Interviewer: The target is the uncharacterized 14.6 kDa protein in the mobD-ri intergenic region of Enterobacteria phage T4.

Target sequence: MKFSDFSQSGKPSKADEYLGLLMAAQAYFHSAHFETKSYARHKAYDFIFSELPDLIDKFGEQYLGYSGRKYTPSIPDASKLPTDTIKMIDRILDQSNSIYKEMPPAIQSTIDDITGMFYQSKYLLSLE

Starting nanobody: EVQLVESGGGVVQPGRSLRLSCAASGFTFRYYFMHWVRQAPGKGLEWIGNIPYKENANYNPSLKSLVTISRDDSTNTLYLQMNSLRAEDTAIYYCARALPGGPVIGTEGLAYWGKGTLVTVSS

Backbone model:
């Protein structure tokens, strides 16, 4: 057992929390995709949950490789997520901002892609 | 690093058509609005329009009947089709990438720019 494993067990980093939120977002937006009666929103939610797996994997592998830390699970319960999909996107964007400046350029580029995808998604969700 | 490279400019006669291209690299193209902007000699920047992934383009109302913006996300290429060119369309034409979260309309939220390609409309 490494000292870092012991000292990290039960205290997720901000990056662990961000990963957890992104992983919860996959199911969240897939559910929104099924629930909506709007064709435009249906397609926008499809875009989100379809793009997230690769973004999540890239960020997570880059961060764990960069930091040397063990991943500490921090996936929020669905009942604690906003019911409004725009508020959910805004929460994700806020967490992206909270960790951005602490990351090296390669990881910042991945966070840019995540935020770029979500800002474009807010536009798509504004369409009829 | 973000790179945007315009091509297709040159000297054309009034009334002709021209298609400009912009090759993009260094970012995931489909996640961003892509914009066209022009600057006529001695004038300020004029926003032409933008296009998001798999959706209709948005245009400057004064140019809407004159231009068509398209994108090919398989080749990371942005296009500007211009028809019935006039002398006042003489300008340097730039492609640009929006900031995440910036304004959708206009030039204010554009952080990355190509070098531009010159279009001269002359008889």

Designer: All structures here are computed, and each mutation's effect is inferred from those predictions rather than measured.

Interviewer: Numbering sequentially along each chain, what does Y31H+Y53H+P100Q do to the nanobody?

Designer: Predicted binding is reduced. In the starting design, our baseline, CDR1's Y31 lies against target F47, E51, L55, D113 and M117. CDR2's Y53 also meets target F47, and CDR3's P100 covers target T115, G116 and Y119. More polar replacements may suit these surfaces poorly, but the mutant cannot be placed reliably.

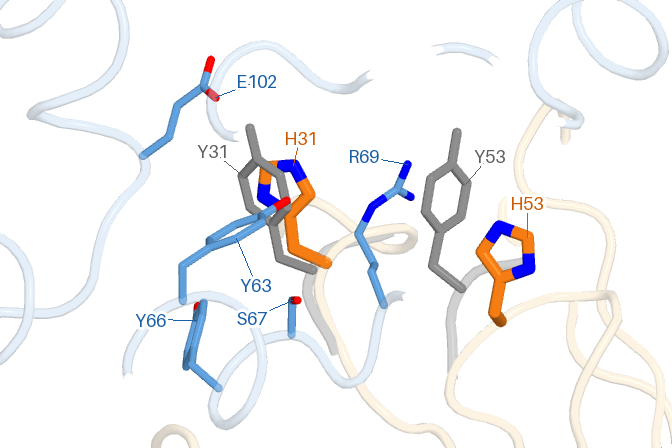
Y31H+Y53H near target Y63, Y66, S67, R69 and E102, with the old binder overlaid on the new pose, old side chains gray, new ones orange and target residues blue. These views use one predicted model apiece and draw its polar contacts as dashes; the discussion ignores those that don't recur across predictions.

Interviewer: What about F33I+Y53T+P100Y?

Designer: It is expected to hurt. The binder gives up the F33 ring against target Q120 and Y123, and the Y53 ring against target F47, while position 100 grows bulkier. With the new pose uncertain, no single mutation can be blamed.

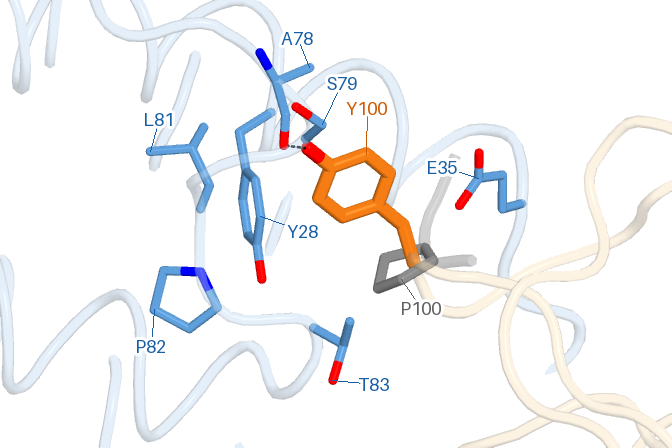
P100Y, with the old binder overlaid on the new pose, near target Y28, E35, L81 and P82.

Interviewer: And T28N+Y31V+F33S, all in CDR1?

Designer: The modelled interaction gets weaker. Binder T28 originally hydrogen-bonds to target D113, and valine and serine offer much less surface than the rings they replace. Lost packing is plausible, though there is no dependable pose to confirm it.

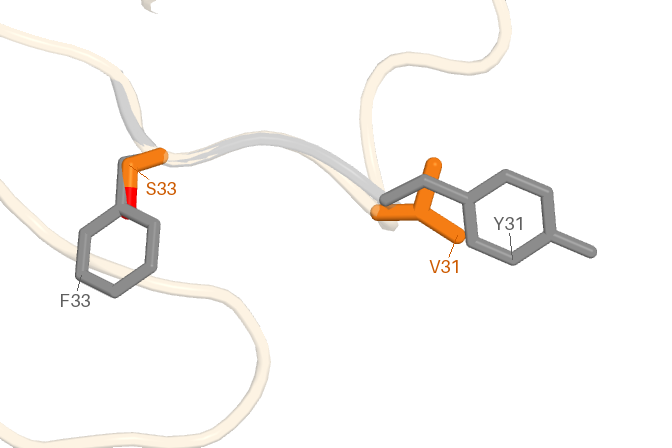
Y31V+F33S, with the old binder overlaid on the new pose.

Interviewer: What happens with Y31F alone?

Designer: Predicted binding is essentially unchanged, so the baseline stays. Phenylalanine loses the hydrogen bond to target E51 but keeps the same packing partners. That suggests the ring matters more than its hydroxyl.

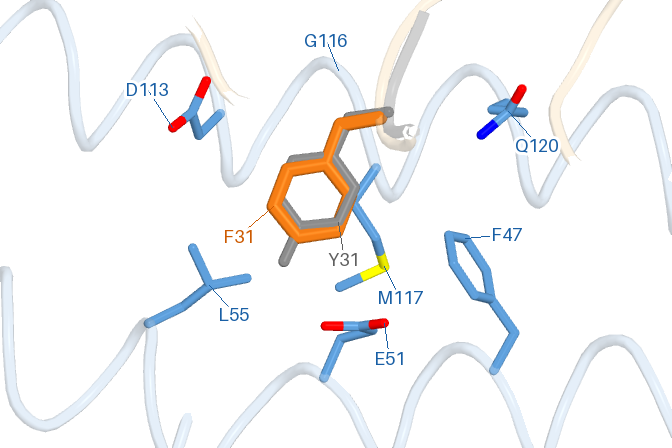
Y31F among target F47, E51, L55, D113 and M117.

Interviewer: How does N58H in CDR2 fare?

Designer: It is predicted to bind about as well, and is not kept. The asparagine hydrogen-bonds to target Y123. Histidine can form such bonds too, but this pose is too uncertain to say whether it does.

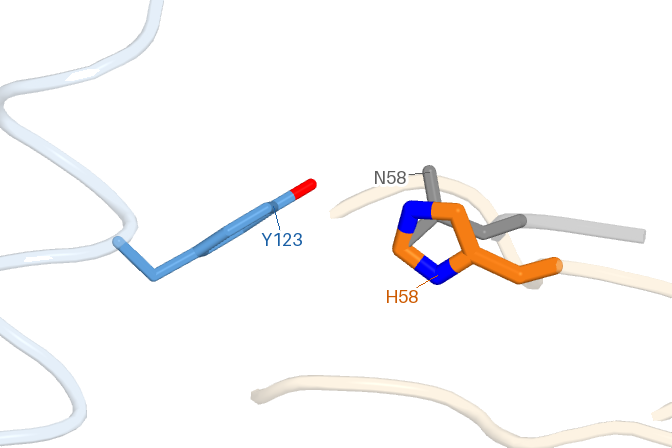
N58H beside target Y123.

Interviewer: What about R30Q+Y31L+E55G?

Designer: This mutant is predicted to bind worse. Glutamine cannot reproduce binder R30's salt bridge to target E51, leucine lacks the ring, and glycine removes a side chain resting on target L124 and L127. Any of these could matter, and the new contacts are unresolved.

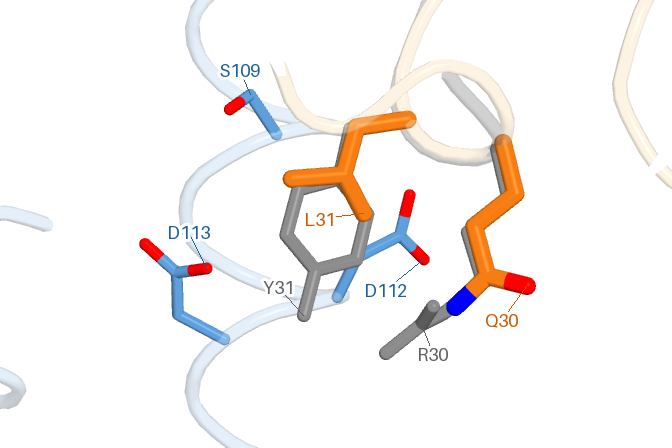
R30Q+Y31L, with the old binder overlaid on the new pose, near target S109, D112 and D113.

Interviewer: What does G101W do in CDR3?

Designer: The modelled interaction stays about level, so glycine remains. Tryptophan turns a glancing contact with target Y119 into real packing, but binder P100 loses target G116 and Y119, and binder Y32 loses its bond to the target's D112 backbone. The gains and losses may cancel.

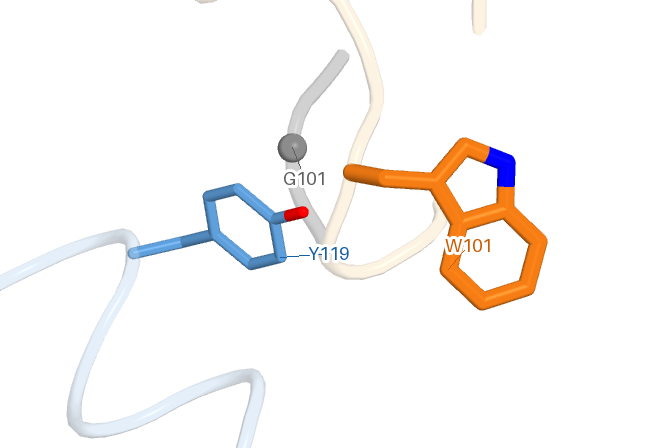
G101W beside target Y119.

Interviewer: And next door, G102P?

Designer: Predicted binding is greatly improved, and this becomes the baseline. Glycine has no consistent contact, whereas proline sits against target Y119. Binder P100 trades target G116 and Y119 for D112, and binder Y53 loses a backbone hydrogen bond to target Q120. Proline packs well on aromatic rings and restricts the backbone, so it may both supply a contact and steady the loop.

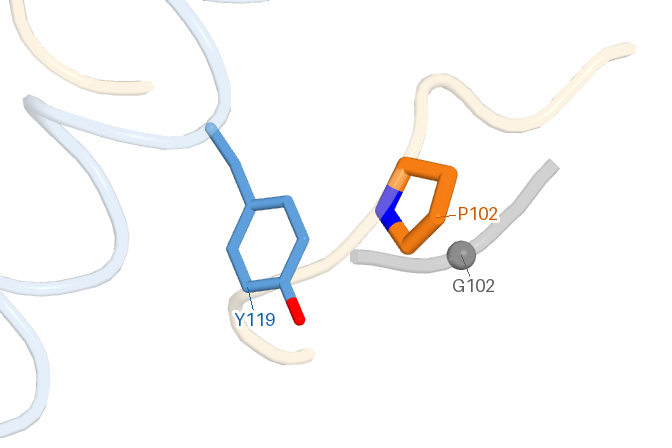
G102P beside target Y119.

Interviewer: On that baseline, what does Y31L do?

Designer: The modelled interaction gets much weaker. Leucine still reaches target F47, E51, D113 and M117, but loses L55, G116 and the hydrogen bond to E51. Since Y31F tolerates losing that bond, shorter reach and the missing flat ring are likelier causes.

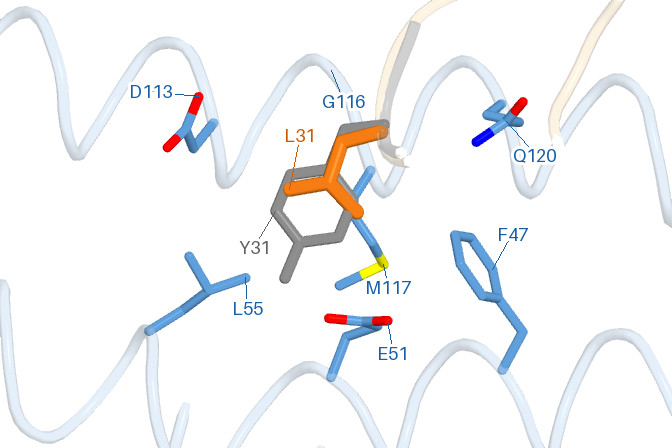
Y31L among target F47, E51, L55, D113, G116 and M117.

Interviewer: And Y31I?

Designer: It is expected to hurt badly. No trustworthy pose emerges, but a short, branched side chain probably cannot span the target patch from F47 to L55 and M117 as tyrosine does. Hydrophobicity alone seems insufficient.

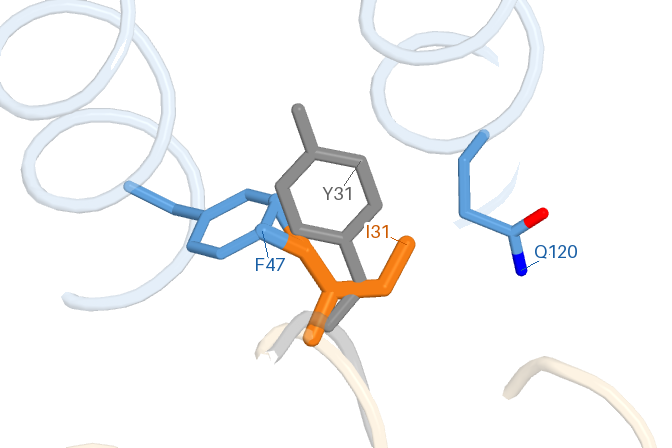
Y31I, with the old binder overlaid on the new pose, near target F47 and Q120.

Interviewer: What comes of F33M+Y53T+E55F?

Designer: Predicted binding is sharply reduced. Binder M33 and T53 keep their predecessors' partners and add target Q120, while binder F55 leaves target L127 and reaches A40, K43 and A44. Meanwhile, binder Y32 loses its hydrogen bonds to target D112 and D113, and binder P100 leaves D112. New contacts on one side may cost fit on the other.

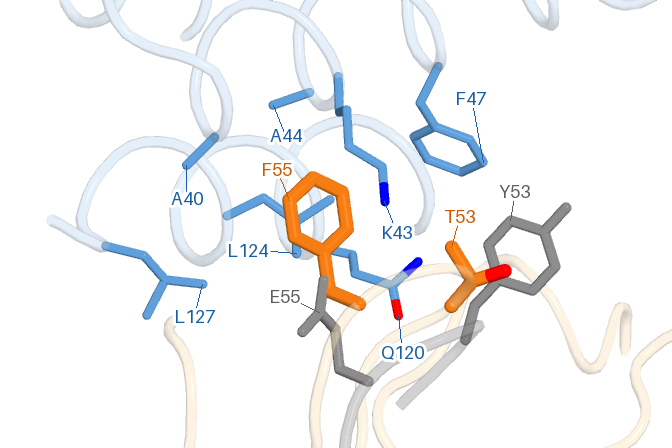
Y53T+E55F among target A40, K43, A44, F47, Q120 and L124.

Interviewer: How about Y31H+Y53E+G101L?

Designer: It is predicted to bind far worse. Both binder tyrosines normally touch target F47, a greasy neighbour that may suit polar histidine and charged glutamate poorly. The mutant's placement is doubtful, so that remains an inference, and leucine's part is unknown.

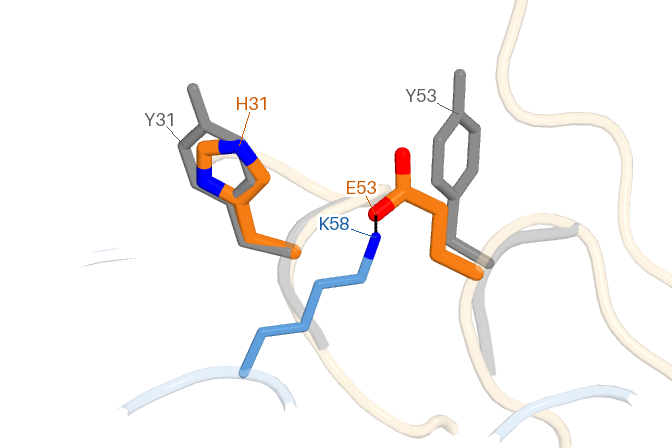
Y31H+Y53E, with the old binder overlaid on the new pose, near target K58.

Interviewer: And F29I+Y32R+Y53F?

Designer: The modelled interaction weakens. Binder R32 forms a salt bridge with target D113 in place of tyrosine's hydrogen bonds and packing. Binder F53 still meets target F47, and position 29 has no lasting contact either way. However, binder T28 loses its bond to target D113 and binder Y31 leaves target F47, so the new charge pair may not offset a disturbed CDR1.

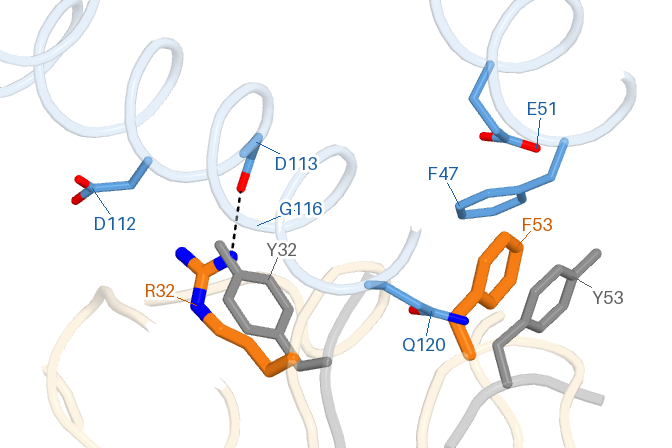
Y32R+Y53F among target F47, E51, D112, D113, G116 and Q120.

Interviewer: What does E55G+P102G+I105E do?

Designer: Predicted binding is greatly reduced. The binder loses proline's contact with target Y119, its G55 only grazes target L124, and its position 105 still has no stable partner. Undoing G102P is the likeliest cause, given that mutation's effect alone, though the others may contribute.

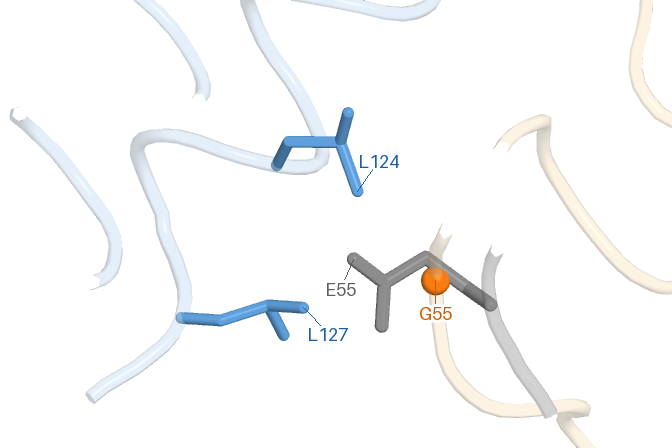
E55G near target L124 and L127.

Interviewer: What about E55A+I105T+T107V?

Designer: This is expected to help, and all three join the baseline. Alanine only brushes target L124 and L127, where glutamate packed, and CDR3 positions 105 and 107 make no persistent contact before or after. Binder Y53 regains its backbone bond to target Q120. Removing a charge beside leucines might be favorable, but the contacts do not clearly explain the gain.

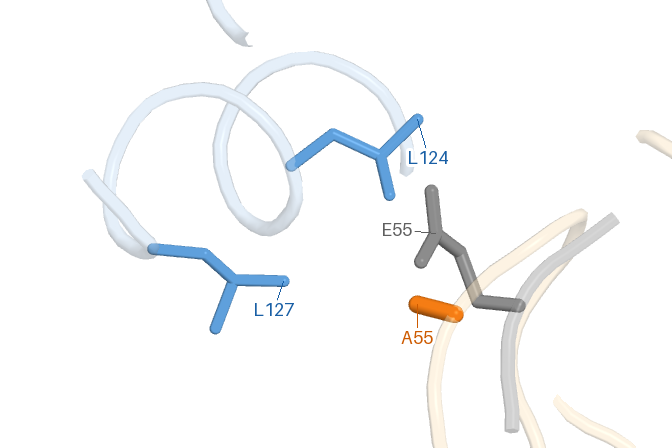
E55A near target L124 and L127.

Interviewer: And Y31F+Y32F+N58H?

Designer: The modelled interaction gets much stronger, and these are carried forward. Binder F31 keeps its packing without the bond to target E51. Binder F32 exchanges hydrogen bonds to target D112 and D113 for contact with G116, whose lack of a side chain lets a ring approach closely. Binder H58 both hydrogen-bonds to and leans on target Y123, which asparagine now hardly reaches. Binder T28 also adds a backbone bond to target D113. Y31F and N58H are each neutral on the starting design, so Y32F is a candidate, but the combination or the changed baseline could also be responsible.

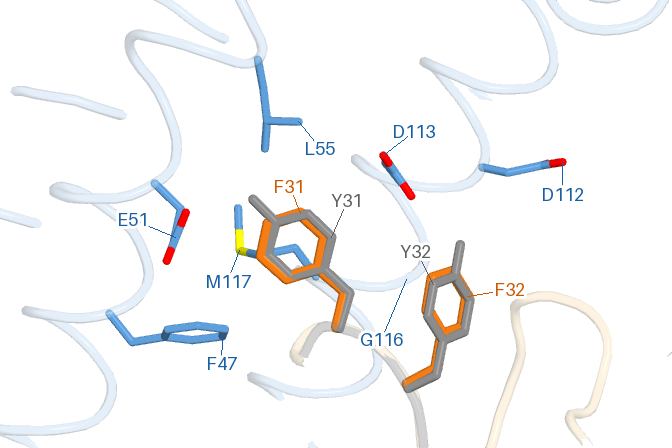
Y31F+Y32F among target F47, E51, L55, D112, D113, G116 and M117.

Interviewer: Which design comes out best overall?

Designer: That one, carrying Y31F+Y32F+E55A+N58H+G102P+I105T+T107V. It is predicted to bind far better than the start, with a confidently modelled interface.

Final sequence: EVQLVESGGGVVQPGRSLRLSCAASGFTFRFFFMHWVRQAPGKGLEWIGNIPYKANAHYNPSLKSLVTISRDDSTNTLYLQMNSLRAEDTAIYYCARALPGPPVTGVEGLAYWGKGTLVTVSS

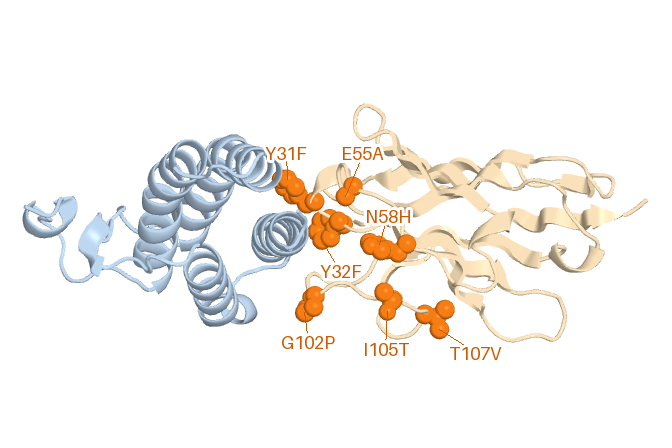
The whole final complex, with the target pale blue, the binder pale orange and side chains that differ from the start as orange spheres.

Interviewer: So what does this target want from a binder?

Designer: The predictions most clearly favor phenylalanine or tyrosine at binder position 31, against target F47, L55 and M117, and proline at 102, against target Y119.

With less isolated evidence, they favor binder rings at 32 over target G116, at 33 against target Q120 and Y123, and at 53 against target F47. Binder H58, P52 and P103 also gather around target Y123, while binder P100 meets target D112 and T115. The polar links are binder T28 to target D113 and the positive binder R30 to target E51, and alanine suffices at binder position 55.

The predictions disfavor leucine or isoleucine at binder 31, glycine at 102, and combinations that strip rings from CDR1 and CDR2. Extra bulk or a new salt bridge is not necessarily expected to help when existing contacts give way.